# Redesigning a minibinder for a KDO 8-phosphate phosphatase

The target was 3-deoxy-D-manno-octulosonate 8-phosphate phosphatase from Bacteroidota. Its binding site combined an exposed strand, the loop leading into it and a neighboring helical surface.

Target sequence: MKIKLLILDVDGTMTNGQIHVSAHGELFKSFNAKDGHGIRSAMQEGVEVAIISTSNSRDIIGARMQMLGISRYYAGPQDKLDVLESWMQELDIEKDSIAFVGDDLNDKTIMEYVGLAACPQDAVEEIKLLVDVVLSKRGGEGCVREFIDRFILSTED

Starting 63-residue binder: GKAVLVFNDDNDRVIVAPLSDPSDEEDKEYNQEVYDVMTEYFEEKGLDEDLEEFKKMFEEFLQ

Modelled complex:
Amino acid sequence: MKIKLLILDVDGTMTNGQIHVSAHGELFKSFNAKDGHGIRSAMQEGVEVAIISTSNSRDIIGARMQMLGISRYYAGPQDKLDVLESWMQELDIEKDSIAFVGDDLNDKTIMEYVGLAACPQDAVEEIKLLVDVVLSKRGGEGCVREFIDRFILSTED
Amino acid sequence: GKAVLVFNDDNDRVIVAPLSDPSDEEDKEYNQEVYDVMTEYFEEKGLDEDLEEFKKMFEEFLQ
Repeated sequence: MKIKLLILDVDGTMTNGQIHVSAHGELFKSFNAKDGHGIRSAMQEGVEVAIISTSNSRDIIGARMQMLGISRYYAGPQDKLDVLESWMQELDIEKDSIAFVGDDLNDKTIMEYVGLAACPQDAVEEIKLLVDVVLSKRGGEGCVREFIDRFILSTED
Repeated sequence: GKAVLVFNDDNDRVIVAPLSDPSDEEDKEYNQEVYDVMTEYFEEKGLDEDLEEFKKMFEEFLQ
């Protein structure tokens, strides 16, 4: 399988899932630098990297995406599969060329749809039983880098 | 105006915190809360050098 589109969740995948919040909303997110390098390398190989998050912390997510050069991302209440299907029409891409990495039950329908689904080591048990790949690294601790190294950068198989 | 504080450390953390322009009194309270919470985060993790660097960056942003 050749991956053309990598879709990433944020909370619990690019982060460890902790929410640093006050009465004013979410104050910051802590990402992983090695994930960032992996994402840039995947994009240099011609893979589209995109984000679908149910978080409403659009400023935090937008800033991180700008740092990484990711132009395609959604943060909001829409169902993740609905968002993906709209992008597939724009990109003229088939589900068998799509990978998704996420960690929790709101990812279930998109995981069942895509050609390759993966989760971090610390994803909830039901998700671990569902996905094609359980990664060895935890969310926010390099699991996205691990996925990219194993399934994007190592692949002339 | 709105700004983003980006802090990187030797442990591969990339912390992204949007801060508000300090010209508004409510925005000053928000920014102080970000400072207090991040200070506690660094202290709990024993990241003293990172905490010192963060404090310097934060003070420069608000000055």

The binder's second strand paired with the target's backbone at Lys29, Phe31 and Ala33, while its first helix lay against the target loop from His20 to Phe28. All structures and effects on binding here were computed, not measured. Each mutant was made from the best design so far and compared with it.

1. V14E+V16I+A17Y+Y30L changed both strand and helix. Binder Val14 and Val16 flanked target Phe31, Ala17 grazed the loop, and Tyr30 rested on target His24 and Leu27. Predicted binding was weaker, and no reliable pose emerged. A charge in a hydrophobic patch or crowding along the strand could have been responsible.

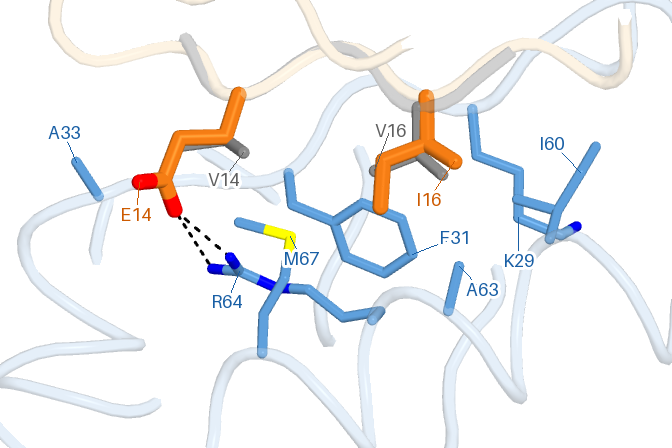
V14E and V16I near target Phe31, Ile60 and Arg64, with old side chains gray, new ones orange and target residues blue. In every panel, a dashed line is a polar contact in that particular model; the text goes by what most predictions agree on, which may be fewer bonds.

2. I15D+A17S altered the second strand, where Ile15 lay against target Phe28 and Ser30 and Ala17 skimmed Leu27 and Phe28. The pair was predicted to be harmful, leaving the binder's placement uncertain. Polar groups, particularly a charged aspartate, probably made poor neighbors for these greasy residues.

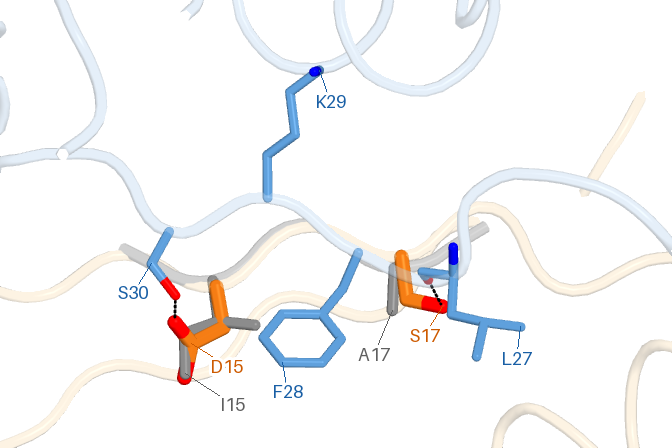
I15D and A17S beside target Leu27, Phe28 and Ser30.

3. K2E reversed the charge of a binder loop residue that formed a salt bridge with target Asp59. Predicted binding was essentially unchanged. Glu2 found no lasting partner, suggesting that the bridge had contributed little, as is common for ion pairs exposed to water.

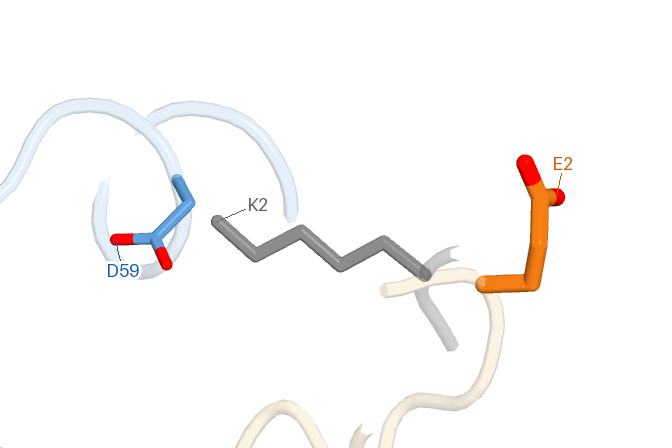
K2E near target Asp59.

4. V4S+D12G+Y30E+M38V replaced binder residues touching target Ala63, Lys34, Leu27 and Phe28, respectively. Asp12 both formed a salt bridge with Lys34 and shared a backbone hydrogen bond with target Ala33. The mutant ranked lower and could not be placed with confidence. Trimming so many contacting side chains left no single culprit.

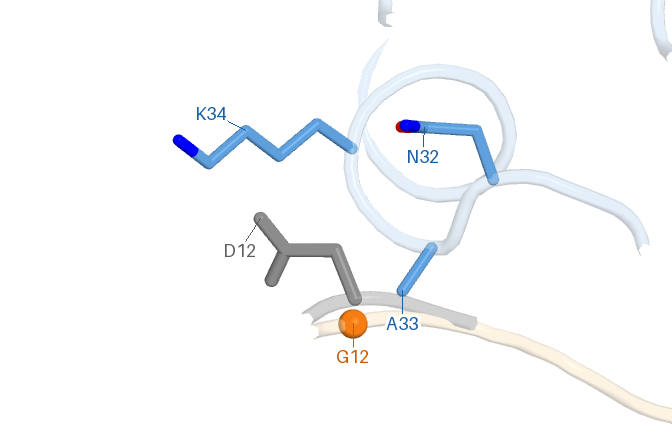
D12G beside target Asn32, Ala33 and Lys34.

5. In V6S+D12N+E33L+V34A, the outgoing residues were Val6 on target Met67, Asp12 on Lys34, Glu33 hydrogen-bonded to Ser22 and His24, and Val34 on Leu27. The modelled interaction got weaker, with no dependable pose. Asparagine lacks aspartate's charge and leucine's side chain cannot hydrogen-bond, so lost polar pairings were a plausible cause.

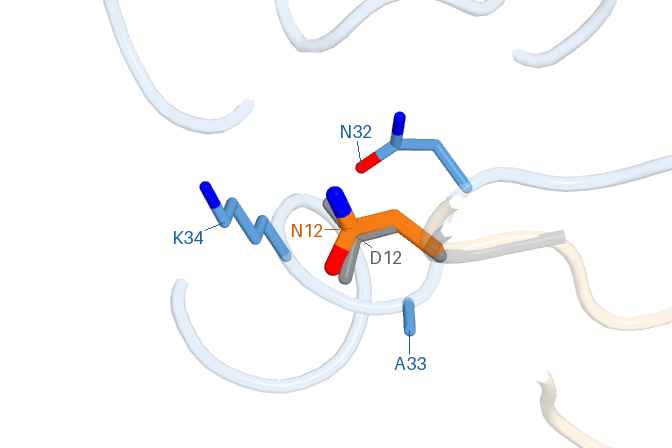
D12N near target Ala33 and Lys34.

6. V6S+V37A shrank the binder valines that met target Met67 and Leu27. This was predicted to be harmless. Ser6 only brushed Met67 and Ala37 met target Phe28, while binder Tyr30 gained a hydrogen bond to the backbone of target Glu26 and binder Tyr41 left target His20. Neither valine seemed essential.

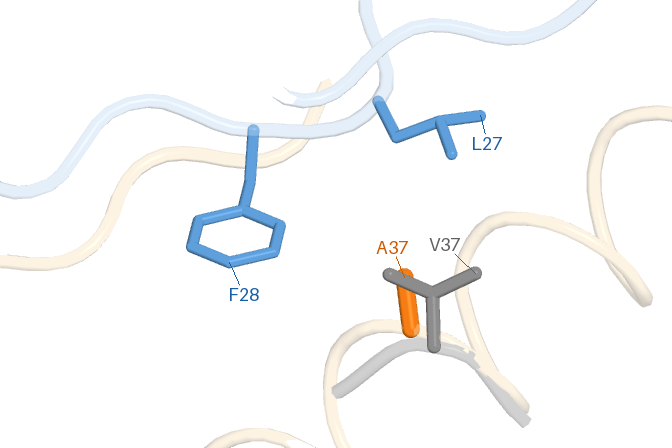
V37A beside target Leu27 and Phe28.

7. D12G, now alone, removed the side chain that paired with target Lys34. It was predicted to destabilize the complex, and the pose became unreliable. Glycine can still make backbone hydrogen bonds, so the lost salt bridge and packing, or added flexibility, were likelier explanations. This substitution may also have hurt mutant 4.

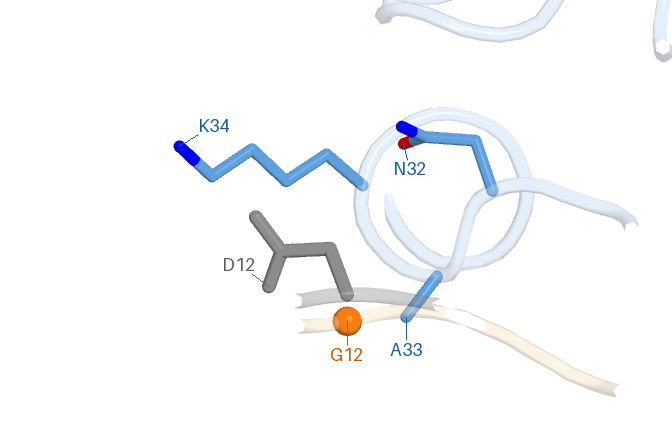
D12G next to target Ala33 and Lys34.

8. P18V replaced a proline in the second strand that sat against target Asp59 and Ile60. Predicted binding was stronger, and this became the best design so far. Val18 kept both partners. On the helix, Glu29 gained a hydrogen bond to target His24, and Tyr30 reached target Gly25 and the Glu26 backbone, although Tyr41 lost target His20. Valine favors strands and may have let the binder settle more comfortably.

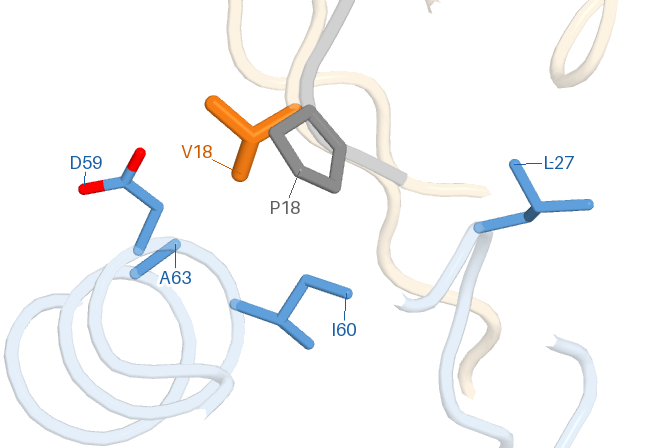
P18V with target Leu27, Asp59, Ile60 and Ala63.

9. V14Q+E29Q exchanged the valine nestled among target Phe31, Ala33 and Arg64, and the glutamate bonded to target His24. The ranking hardly moved. Gln14 kept the backbone pairing and traded some packing for a hydrogen bond to Arg64, while Gln29 touched His24 without bonding. Position 14 apparently had room for a neutral polar group.

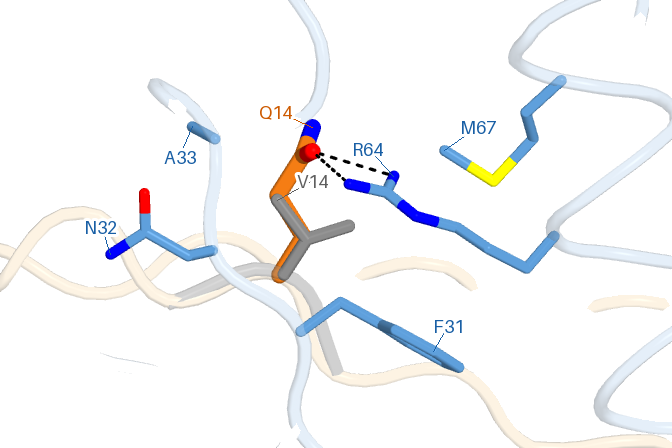
V14Q among target Phe31, Ala33, Arg64 and Met67.

10. R13K+E33D preserved both charges. Binder Arg13 had only skirted target Ser30 and Phe31, whereas Glu33 hydrogen-bonded to target Ser22 and His24. The pair was predicted to be helpful and was carried forward. Asp33 kept the Ser22 bond, gave up the one to His24 and packed against Ser22 and Leu27, while Lys13 stayed peripheral. The shorter acid may have fitted the loop better, though it was not tested alone.

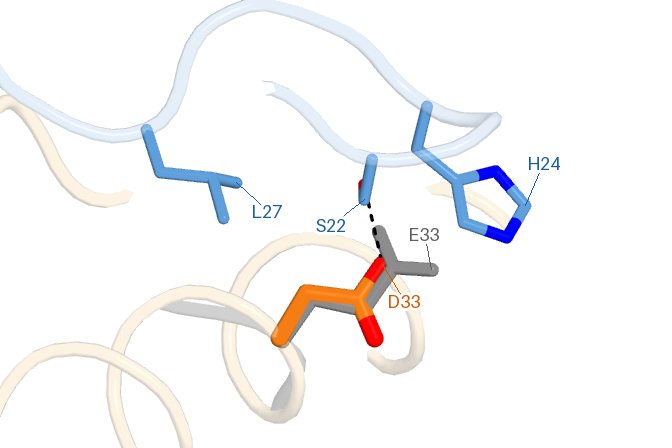
E33D facing target Ser22, His24 and Leu27.

11. K2E+V6T+D12P+D33S changed the binder's partners for target Asp59, Met67, Lys34 and Ser22, respectively. Predicted binding was much weaker. Both salt bridges, the Ser22 hydrogen bond and several packing contacts disappeared, although Pro12 retained the backbone bond to target Ala33. Since K2E and a serine at position 6 had been tolerated earlier, suspicion fell on the two aspartate replacements.

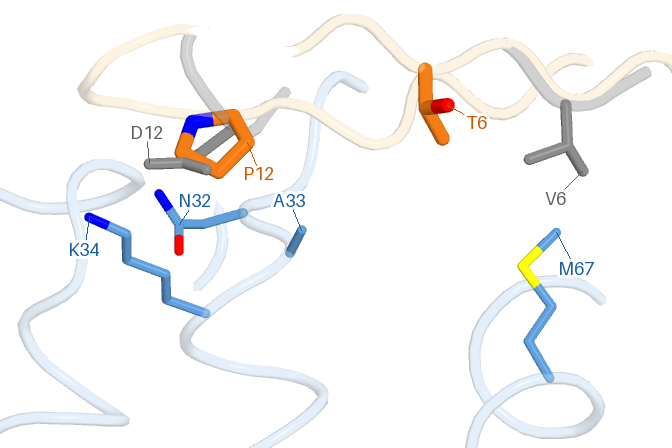
D12P and V6T near target Ala33, Lys34 and Met67.

12. A17M+Y41W enlarged strand residue Ala17, which scarcely reached target Leu27 and Phe28, and helix residue Tyr41, which by then had no stable contact. The modelled interaction got stronger, giving a new best design so far. Met17 and Trp41 both packed against Phe28, and Trp41 also reached target His20. Binder Val37 lost touch with Phe28, while Asp33 gained a bond to target His24. Fuller hydrophobic cover of the Phe28 ring was the likely benefit.

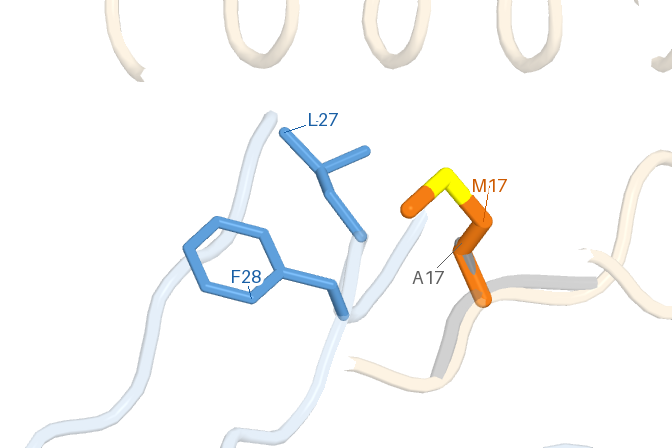
A17M beside target Leu27 and Phe28.

13. F7I+K13N+K28R+K45R lay mostly away from the interface, with only binder Lys13 lightly touching target Ser30 and Phe31. The mutant ranked higher, and all four substitutions were kept. Asn13 remained marginal, the others made no regular target contact, and binder Asp33 lost its bond to target His24. The contacts did not explain the gain.

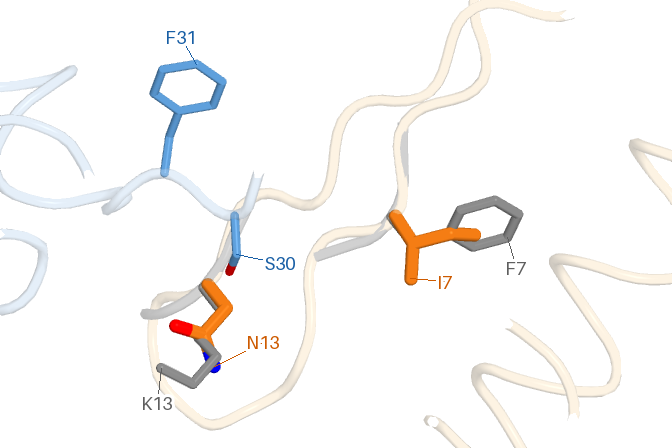
K13N and F7I, with target Ser30 and Phe31.

14. L5Y put an aromatic ring in the first strand, replacing a leucine with no consistent target contact. It was predicted to be very harmful. Tyr5 also stayed clear of the target, and binder Ile15 picked up target Ser30, neither of which accounted for the drop. The ring may have disturbed the binder's own packing.

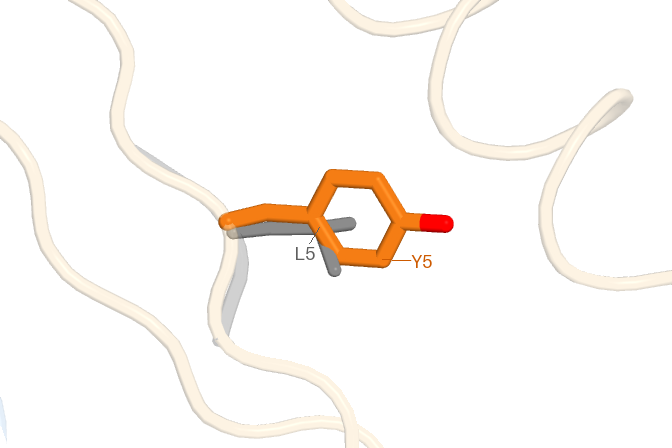
L5Y, with no target residue close enough to draw.

15. K2L+D12P+V16I+V37Y replaced the salt-bridge partners of target Asp59 and Lys34, along with Val16 on target Phe31 and Ile60 and Val37 on target Leu27. The combination was predicted to destabilize the complex severely. Ile16 added target Ala63, Arg64 and Met67, and Tyr37 hydrogen-bonded to target His20, but both bridges were gone. The extra contacts may have meant crowding, or simply failed to offset losing Asp12.

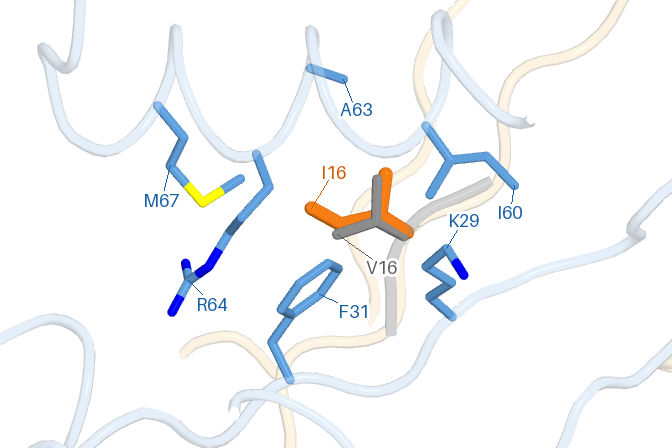
V16I among target Phe31, Ile60, Ala63, Arg64 and Met67.

16. N8E+M38L changed a first-strand asparagine with no settled target partner and a helix methionine resting on target Phe28. Predicted binding was weaker. Leu38 still met Phe28 and Glu8 just reached target Ala33, so no lost contact explained the result. Branched leucine may have fitted less well, or the new charge may have been unwelcome.

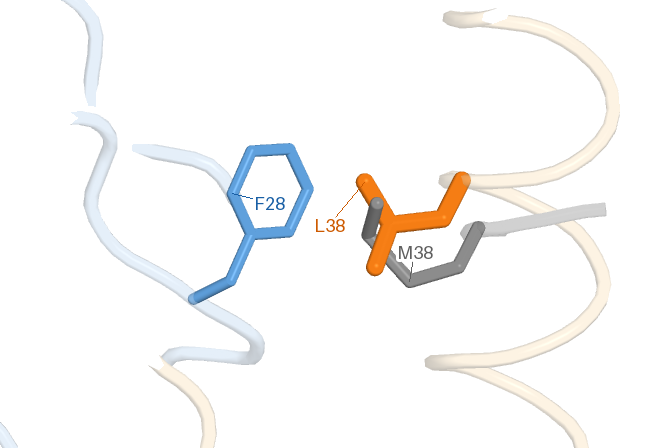
M38L against target Phe28.

17. E40K flipped the charge of a helix residue that did not engage the target. The modelled interaction stayed about the same. Lys40 made no persistent contact either, as would be expected for a side chain facing solvent.

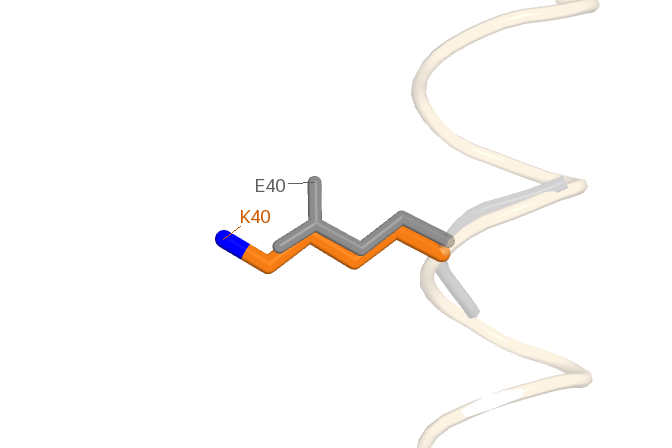
E40K, with no target residue within drawing range.

18. V4P placed proline in the first strand, where valine had leaned on target Ala63. The substitution was predicted to be harmless. Pro4 only grazed Ala63, which suggested that this contact carried little weight.

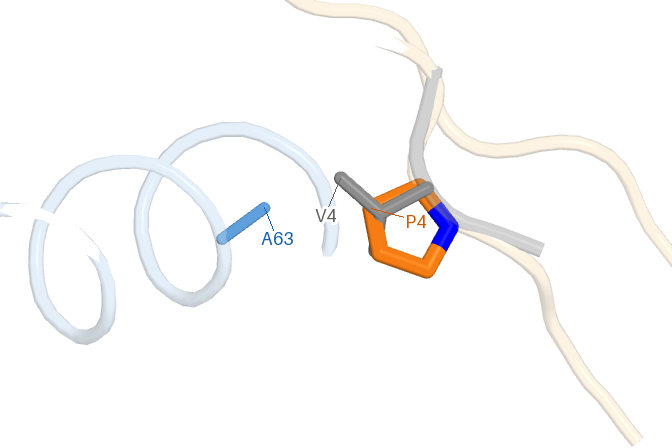
V4P near target Ala63.

19. V34H+M38H swapped the helix residues covering target Leu27 and Phe28. This mutant ranked far lower. The histidines kept those partners and His34 added a hydrogen bond to the Leu27 backbone, while binder Tyr30 lost packing on target Glu26. Burying polar rings against a hydrophobic patch probably cost more than the new bonding returned.

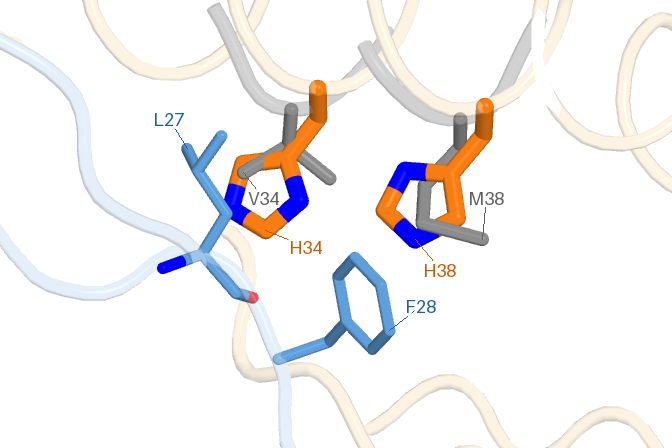
V34H and M38H against target Leu27 and Phe28.

The best design overall was mutant 13, which carried F7I+R13N+A17M+P18V+K28R+E33D+Y41W+K45R relative to the start. Its predicted binding was much stronger than the starting design's, and its interface was modelled with confidence.

Final sequence: GKAVLVINDDNDNVIVMVLSDPSDEEDREYNQDVYDVMTEWFEERGLDEDLEEFKKMFEEFLQ

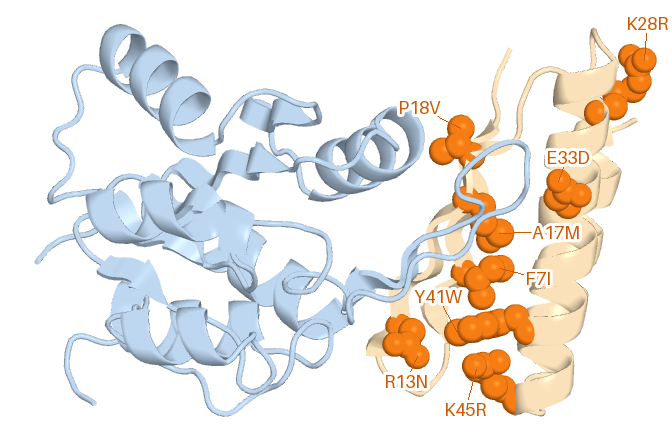
The final complex, with the target pale blue, the binder pale orange and side chains that differ from the start as orange spheres.

The predictions favored a binder strand paired through positions 12, 14 and 16 with target Ala33, Phe31 and Lys29. Aspartate at 12, facing target Lys34, was the clearest side-chain preference, since every mutant replacing it ranked lower. Valines at 14, 16 and 18 suited the surface around target Phe31 and Ile60, though glutamine was tolerated at 14.

Along the target loop, the predictions favored hydrophobic cover: binder Ile15, Met17, Met38 and Trp41 around Phe28, and binder Tyr30, Val34 and Val37 on Leu27. A short acid at binder position 33 suited target Ser22. Binder positions 2, 4, 6, 37 and 40 accepted some change. The models argued against losing Asp12, putting tyrosine at position 5 and, on the evidence of combined substitutions, pressing charged or polar side chains onto target Leu27 and Phe28.